The binder covered a mostly helical surface of phycocyanin from Gemmatimonadota, where aromatic and aliphatic side chains lay among charged ones. The starting design was a 63-residue minibinder that rested two helices against this surface.

Target sequence: MDAVTPSAEGRAASRLLAQKTELAHAVTEAMYAERPELLERYGETGRARCLEDLHFTLEHLVPAVDLGDASMFAGYVRWLDALLRARGVPTRDVLRSLELVEREVRARFPDDEADAVAPYVRAGIEVVT

Starting binder sequence: DRREEAIREFIEFLEFFRRIMERLERRVERSSGGDSERERRLLRRLEEIFPRMVEVYIYFLMQ

Computed backbone of the complex, before any changes:
């Protein structure tokens, strides 16, 4: 029996990994383009932290999708939100970053792979709303 | 109070992350062939992520 066709989740996890750096940059750029006041609020140091956080976020999303374990990503987001709130970053900024991850994935991935990623990103969004 | 919440959430997530790694380690030990290779790559990725989470947390505590 032929077992060479990876699932949509498996293909999506591989593409997330391959495009991790591009996605992190795209989401960071989009956040600061739509809300230029973030640069005034957080500075260039804050923008660099945003980029590092998005790299870390994508690093957690890859195995969550690959394993089929939405709780893994949701757990990461709960922790990230709590940490960032302790630093004075409102939950709405974390939520927007996740919305932008979903948008950028949709723009770059085949539809079936973007569909495979969406539930995991949404699990993260839902755990902090 | 927000600091207390962040500490609690981190501890809970670390415990959860460790359980995932242990579960994956057991699967790797029982697996053979291509499935084992994929699971090994996943495990290595988690092993790379784990100390970085600890570093982020220690930096936070020092604030």
């Amino acid at each position: 029996m032929d077992a060479v066709t990876p699932s949509a989740e498996g293909r999506a996890a591989s593409r997330l990994l391959a495009q991790k750096t591009e996605l992190a940059h795209a989401v960071t750029e989009a956040m600061y383009a739509e809300r230029p006041e973030l640069l005034e609020r957080y500075g260039e140091t804050g923008r660099a932290r945003c980029l590092e956080d998005l790299h870390f976020t994508l690093e957690h999303l890859v195995p969550a999708v690959d394993l089929g374990d939405a709780s893994m990503f949701a757990g990461y987001v709960r922790w990230l939100d709590a940490l960032l709130r302790a630093r004075g970053v409102p939950t709405r900024d974390v939520l927007r970053s996740l919305e932008l991850v979903e948008r950028e994935v949709r723009a770059r991935f085949p539809d079936d792979e973007a569909d495979a990623v969406a539930p995991y990103v949404r699990a993260g969004i839902e755990v902090v709303t | 109070d927000r600091r207390e919440e962040a500490i609690r959430e981190f501890i809970e997530f670390l415990e959860f992350f460790r359980r995932i790694m242990e579960r994956l380690e057991r699967r790797v030990e029982r697996s053979s062939g291509g499935d084992s290779e994929r699971e090994r790559r996943l495990l290595r990725r988690l092993e790379e992520i784990f100390p970085r989470m600890v570093e982020v947390y220690i930096y936070f505590l020092m604030q």

All structures and binding effects described here were predicted by computation, and none was measured in a laboratory. A script chose the swaps, and each variant was built from and compared with the incumbent, the best design up to that point.

## Variant 1: p.Ile49Lys/p.Arg52Lys

After p.Ile49Lys/p.Arg52Lys, the binder showed a large loss in predicted affinity relative to the starting design. Binder Ile49 had rested against target Glu59 and His60, while binder Arg52 had touched target Phe56 and formed a salt bridge with Glu59. The variant could not be placed reliably on the target. Burying a charge at position 49 was a plausible cause, although the swaps were not separated.

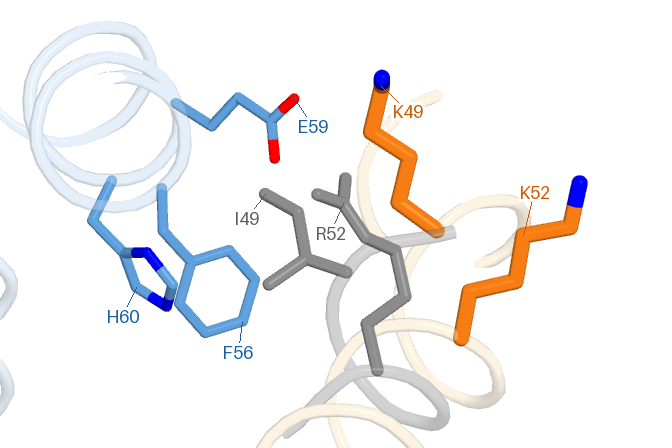
The p.Ile49Lys/p.Arg52Lys swaps, with old side chains in gray, new ones in orange, and target Phe56, Glu59 and His60 in blue. In every panel, a dashed line is a polar contact in that particular model; the text goes by what most predictions agree on, which may be fewer bonds.

## Variant 2: p.Arg45His/p.Phe60Met

Relative to the incumbent, p.Arg45His/p.Phe60Met was predicted to disfavor complex formation. Binder residue 45 left target Leu17 for Glu59 and Pro63, hydrogen bonding to the Glu59 backbone. Binder Met60 retained the phenylalanine's contact with target Leu83 but no longer reached Ala86. The new hydrogen bond may have been too little to repay the loss of a broad, rigid ring, and neither swap was kept.

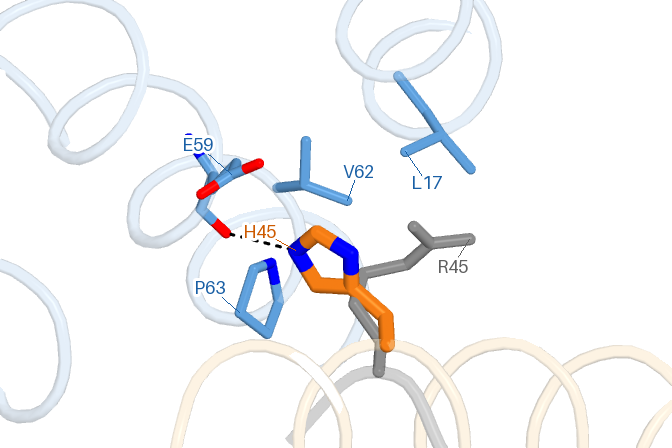
The p.Arg45His swap beside target Leu17, Glu59, Val62 and Pro63.

## Variant 3: p.Ile49Gln/p.Phe60Tyr

The computed affinity of the p.Ile49Gln/p.Phe60Tyr variant was far lower than the incumbent's. Binder Ile49 had lain against target Glu59 and His60, and binder Phe60 against target Leu83 and Ala86, but no trustworthy complex emerged after the swaps. As in variant 1, position 49 had become polar, suggesting that it needed a hydrocarbon side chain.

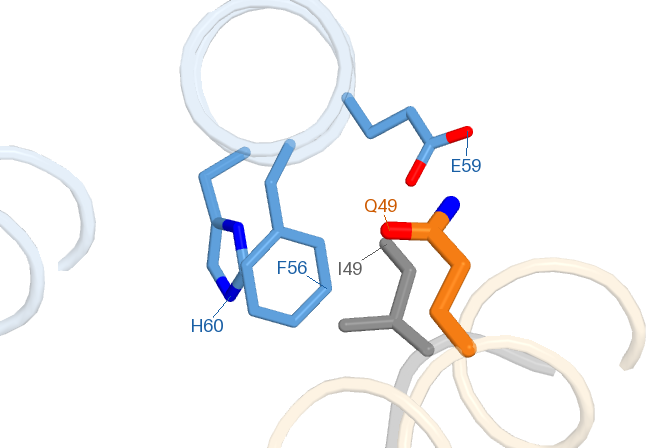
The p.Ile49Gln swap near target Phe56, Glu59 and His60, with the variant laid onto the earlier design's pose.

## Variant 4: p.Val56Ala/p.Phe60His

After p.Val56Ala/p.Phe60His, the binder lost modelled affinity relative to the incumbent. Binder residue 56 exchanged target Trp79 for Phe56, and the new histidine left target Leu83 and Ala86, only grazing Arg49, Glu52 and Arg87. Binder Leu46 gained target Met72, but binder Ile49 and Met53 both lost target His60, and Met53 also lost Phe56. Reduced hydrophobic bulk probably let the second helix settle differently.

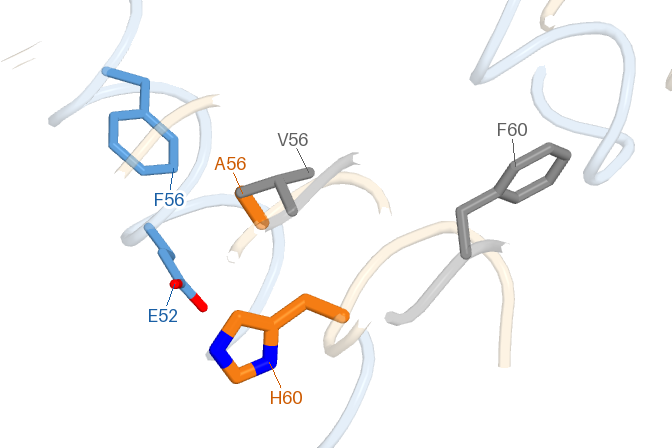
The p.Val56Ala/p.Phe60His swaps near target Glu52 and Phe56, with the old binder laid onto the new pose.

## Variant 5: p.Val56Ile

Relative to the incumbent, p.Val56Ile seemed in the model to leave complex formation essentially unaffected. The binder's valine had touched target Trp79, and the longer isoleucine reached target Phe56 as well. There was apparently room for another carbon, but the extra contact brought no clear benefit, so valine stayed.

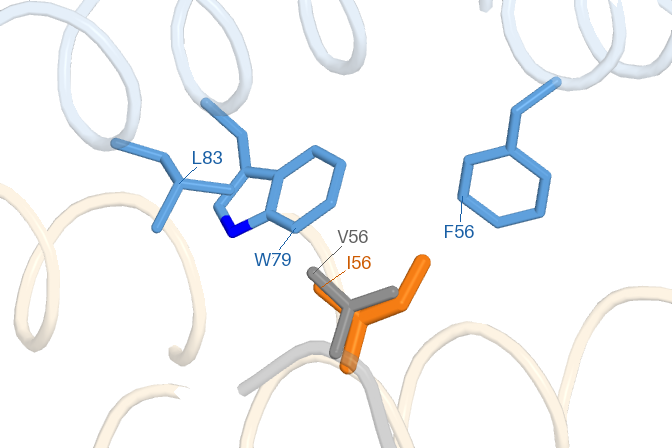
The p.Val56Ile swap among target Phe56, Trp79 and Leu83.

## Variant 6: p.Glu5Met/p.Phe10Ile

The predicted affinity of the p.Glu5Met/p.Phe10Ile variant fell far below the incumbent's. On the binder's first helix, Glu5 had formed a salt bridge with target Arg85, and Phe10 had leaned on target Trp79. The new complex was too uncertain to interpret. Methionine could not supply the charge, and isoleucine may have fitted the tryptophan poorly, but the share of each swap remained unknown.

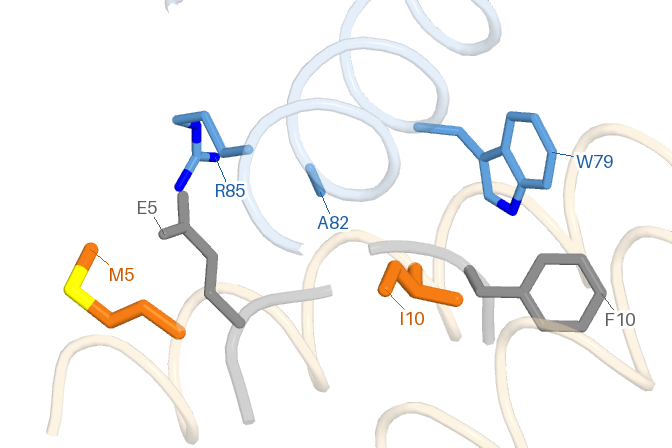
The p.Glu5Met/p.Phe10Ile swaps with target Trp79, Ala82 and Arg85.

## Variant 7: p.Arg2Leu/p.Met53Asn

After p.Arg2Leu/p.Met53Asn, the binder showed a gain in predicted affinity and became the incumbent. Binder Leu2 preserved the contact with target Ala86 while removing a positive charge close to target Arg85. Binder Met53 had nestled among target Phe56, His60 and Trp79, whereas Asn53 hydrogen bonded to that histidine. Binder Arg45 also picked up target Val62. Relief of repulsion, the new hydrogen bond, or both could have explained the gain.

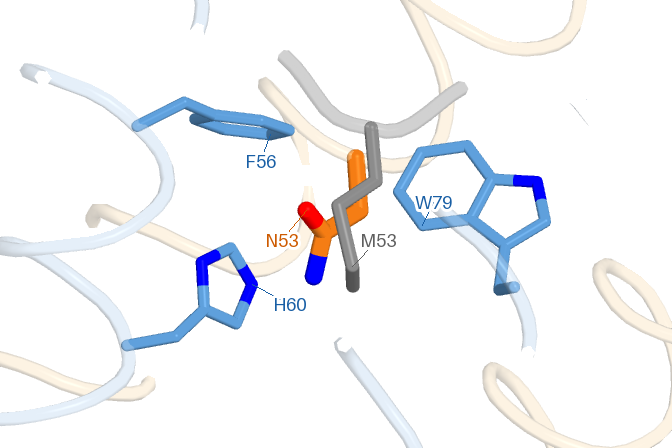
The p.Met53Asn swap among target Phe56, His60 and Trp79.

## Variant 8: p.Phe13Gln/p.Arg23Lys

Relative to the new incumbent, p.Phe13Gln/p.Arg23Lys was computed to disfavor complex formation strongly. Binder Phe13 had sat among target His60, Gly75, Tyr76 and Trp79, and binder Arg23 had paired with target Asp69. No dependable bound arrangement was found for the variant. Since lysine conserved the charge, placing a polar amide in a largely aromatic pocket was the likelier cause.

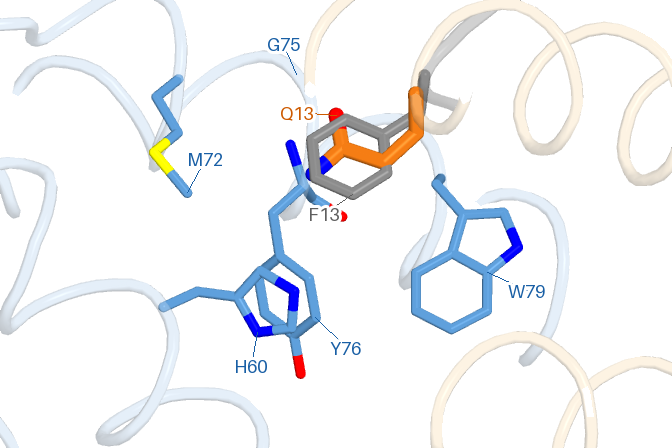
The p.Phe13Gln swap with target His60, Met72, Gly75, Tyr76 and Trp79.

## Variant 9: p.Ile49Leu

The modelled affinity of the p.Ile49Leu variant was higher than the incumbent's, and the swap was carried forward. In the incumbent, binder Ile49 had touched only target His60; leucine reached Phe56 and Glu59 too, although binder Arg45 lost target Val62. Moving the branch point farther from the backbone probably improved the fit without sacrificing hydrophobicity, and leucine's greater preference for helices may have helped.

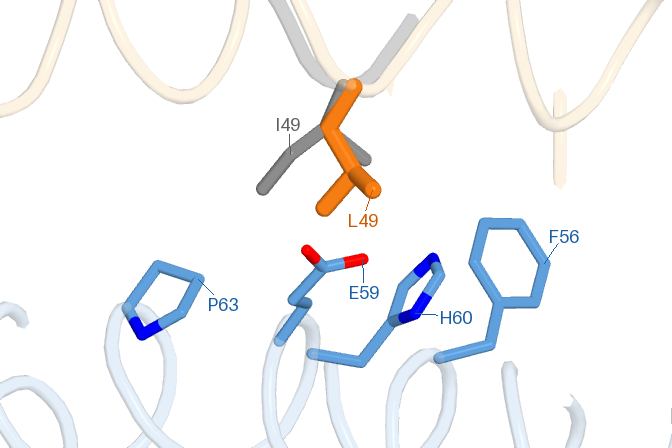
The p.Ile49Leu swap beside target Phe56, Glu59, His60 and Pro63.

## Variant 10: p.Phe13Val/p.Arg52Lys

After p.Phe13Val/p.Arg52Lys, the binder suffered a large loss in computed affinity against the incumbent. Binder Val13 still touched target Trp79 but fell short of His60, Gly75 and Tyr76. Binder Lys52 preserved both the contact with target Phe56 and the salt bridge to Glu59, which pointed to the missing ring as the problem. New contacts from binder Glu5 to target Ala82 and binder Phe17 to target His60 evidently did not compensate.

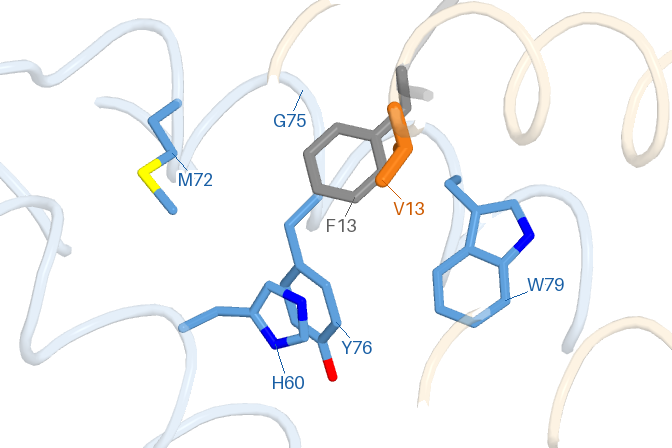
The p.Phe13Val swap among target His60, Met72, Gly75, Tyr76 and Trp79.

## Variant 11: p.Glu9Ala/p.Leu49Ala

Relative to the incumbent, p.Glu9Ala/p.Leu49Ala was predicted to hinder complex formation severely. Binder Glu9 had formed a salt bridge with target Arg78 and touched Trp79 and Ala82, while binder Leu49 had spanned target Phe56, Glu59 and His60. The variant's position on the target was unresolved. Alanine presumably left both helices short of support, though either swap might have dominated.

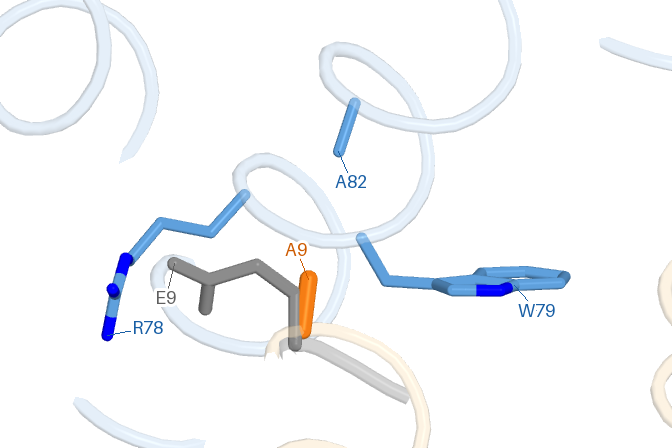
The p.Glu9Ala swap near target Arg78, Trp79 and Ala82.

## Variant 12: p.Arg3Glu/p.Leu42Ile

The expected affinity of the p.Arg3Glu/p.Leu42Ile variant was about the same as that of the incumbent, which stayed. Binder residue 3 merely brushed target Ala86 with either charge. Binder Ile42 kept the leucine's contacts with target Asp66 and Leu67 but lost Pro63, and binder Asn53 slipped away from target Phe56. These small packing losses appeared tolerable.

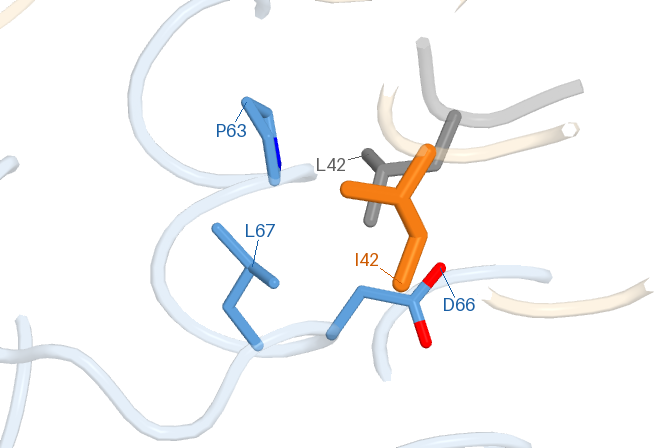
The p.Leu42Ile swap beside target Pro63, Asp66 and Leu67.

## Variant 13: p.Phe10Ser/p.Phe60Tyr

After p.Phe10Ser/p.Phe60Tyr, the binder gained predicted affinity and replaced the incumbent. Binder Ser10 stayed against target Trp79 and added a hydrogen bond to it. Binder Tyr60 kept target Leu83, traded Ala86 for Leu84 and Arg87, and made a hydrogen bond to Asp53 and a backbone hydrogen bond with Arg87. Binder Ala6 and Tyr59 gained target Leu83 and Arg49, respectively, while binder Glu9 lost target Trp79.

Either new hydroxyl could have contributed by finding a polar partner. Tyr60 had also appeared in variant 3, which strengthened the suspicion that Gln49 had caused that loss.

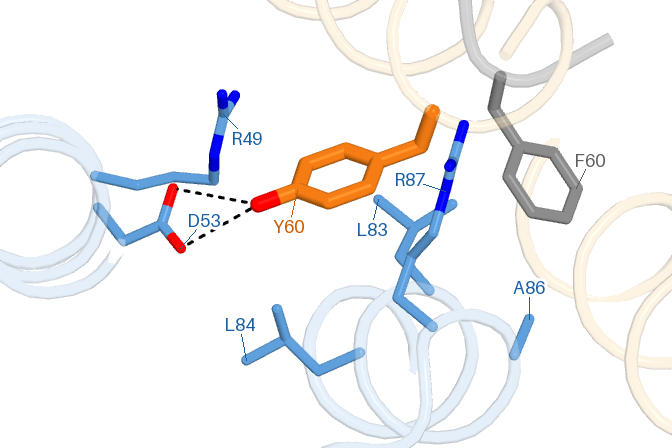
The p.Phe60Tyr swap with target Arg49, Asp53, Leu83, Leu84, Ala86 and Arg87.

## Variant 14: p.Phe13Val/p.Arg52Lys

Relative to the updated incumbent, p.Phe13Val/p.Arg52Lys again strongly disfavored complex formation in the model. Binder residue 13 retained only target Trp79, while binder Lys52 maintained the salt bridge to target Glu59. Binder Glu5, Glu9 and Phe17 gained contacts, but binder Ile20 lost target Met72, binder Arg23 its bridge to target Asp69, and binder Tyr59 its packing against target Arg49. Emptying the pocket seemed to disturb even distant parts of the interface.

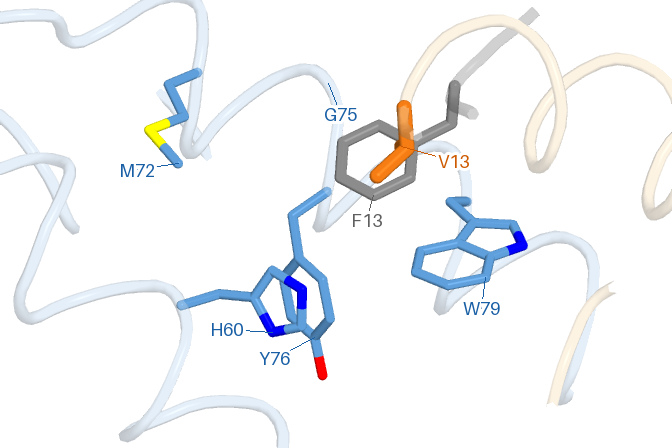
The p.Phe13Val swap beside target His60, Met72, Gly75, Tyr76 and Trp79.

## Variant 15: p.Val28Ile/p.Arg45Ile

The computed affinity of the p.Val28Ile/p.Arg45Ile variant roughly matched the incumbent's, and neither swap was adopted. Binder residue 28 had no lasting contact with the target in either form, and binder residue 45 moved from target Leu17 to Pro63. One modest contact had apparently replaced another of similar worth.

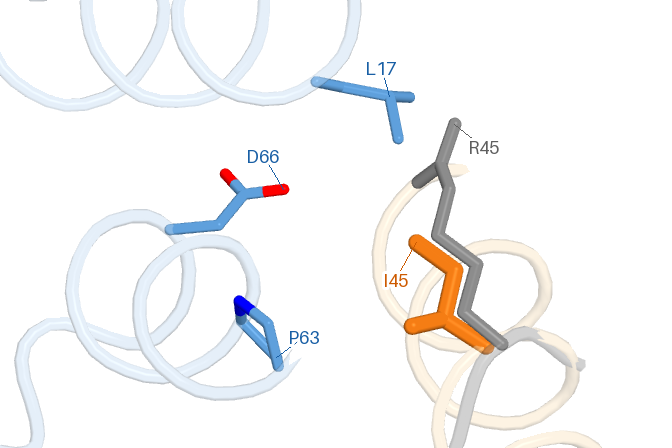
The p.Arg45Ile swap near target Leu17, Pro63 and Asp66.

## Variant 16: p.Phe13Val

After p.Phe13Val alone, the binder showed a steep loss in predicted affinity relative to the incumbent. Without the ring that had met target His60, Gly75, Tyr76 and Trp79, it could not be positioned with any certainty. This isolated the swap shared by variants 10 and 14: valine at position 13 was enough to do the damage, probably because it was too short to fill the pocket.

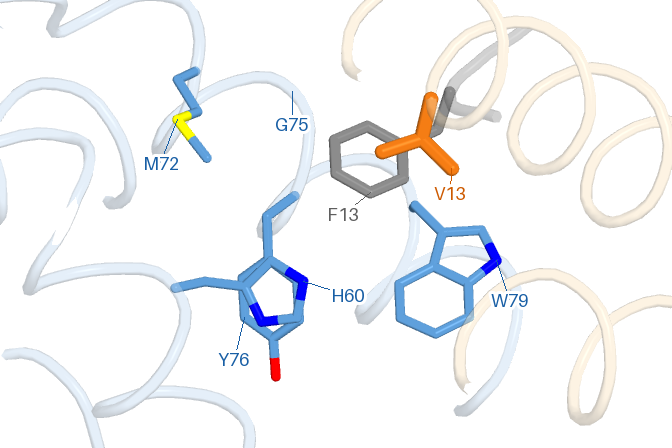
The p.Phe13Val swap with target His60, Met72, Gly75, Tyr76 and Trp79.

## Variant 17: p.Arg52Tyr/p.Tyr59Gln

Relative to the incumbent, p.Arg52Tyr/p.Tyr59Gln was predicted to leave complex formation much as it was, and the pair was not kept. Binder Tyr52 lay against target Phe56 in place of the salt bridge to Glu59, and binder Gln59 gave up the hydrogen bond and packing with target Arg49. Binder Leu49 lost target Phe56, while binder Tyr60 lost target Asp53 and Leu84 but gained Ala86. The contacts did not explain why these losses cost so little.

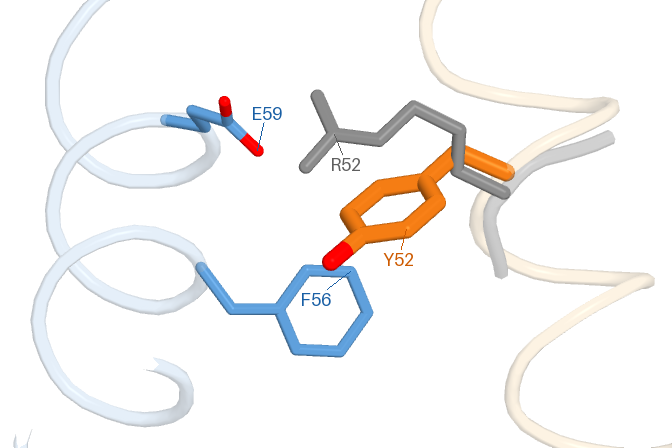
The p.Arg52Tyr swap beside target Phe56 and Glu59.

## Variant 18: p.Arg38Asn/p.Gln63Trp

The modelled affinity of the p.Arg38Asn/p.Gln63Trp variant was about level with that of the incumbent, which was retained. Binder Asn38 lost the arginine's salt bridge to target Asp66. At the binder's end, Gln63 had packed against target Arg87 and shared a backbone hydrogen bond with it, whereas tryptophan only skimmed it. Such peripheral contacts may have been worth little because water competed for them.

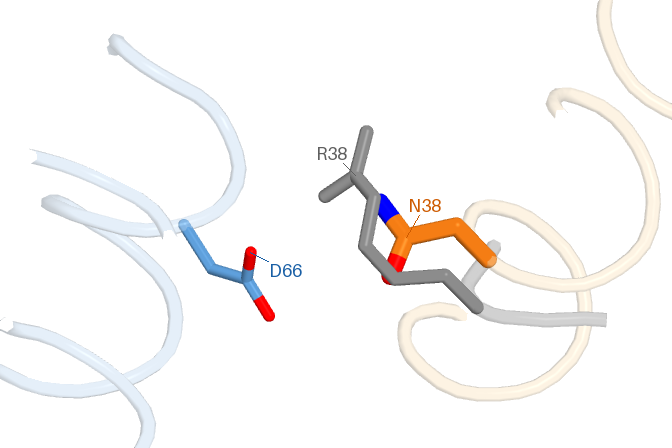
The p.Arg38Asn swap near target Asp66.

## What the predictions favored

The best design was variant 13, which carried p.Arg2Leu/p.Phe10Ser/p.Ile49Leu/p.Met53Asn/p.Phe60Tyr and was predicted to bind far better than the starting design.

Final binder sequence: DLREEAIRESIEFLEFFRRIMERLERRVERSSGGDSERERRLLRRLEELFPRNVEVYIYYLMQ

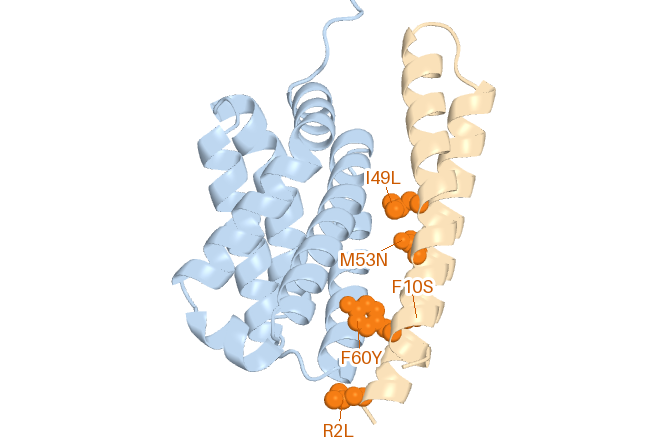
The whole final complex, with the target in pale blue, the binder in pale orange, and side chains that differ from the start as orange spheres.

The predictions most clearly favored two hydrophobic anchors on the binder: phenylalanine at 13, among target His60, Gly75, Tyr76 and Trp79, and leucine at 49, across target Phe56, Glu59 and His60. Around these, they favored an uncharged residue at 2 near target Arg85, and hydrogen bonds from binder Asn53 to target His60, binder Ser10 to target Trp79, and binder Tyr60 to target Asp53. These four swaps arrived in pairs, so their individual worth remained uncertain.

Binder positions 3, 28, 38, 42, 52, 59 and 63 tolerated some change, as did 45 and 56 when given isoleucine. The predictions argued against losing the ring at 13 and, on evidence from paired swaps only, against a polar or tiny residue at 49, methionine or histidine at 60, and removal of the binder glutamates at 5 and 9 that faced target Arg85 and Arg78.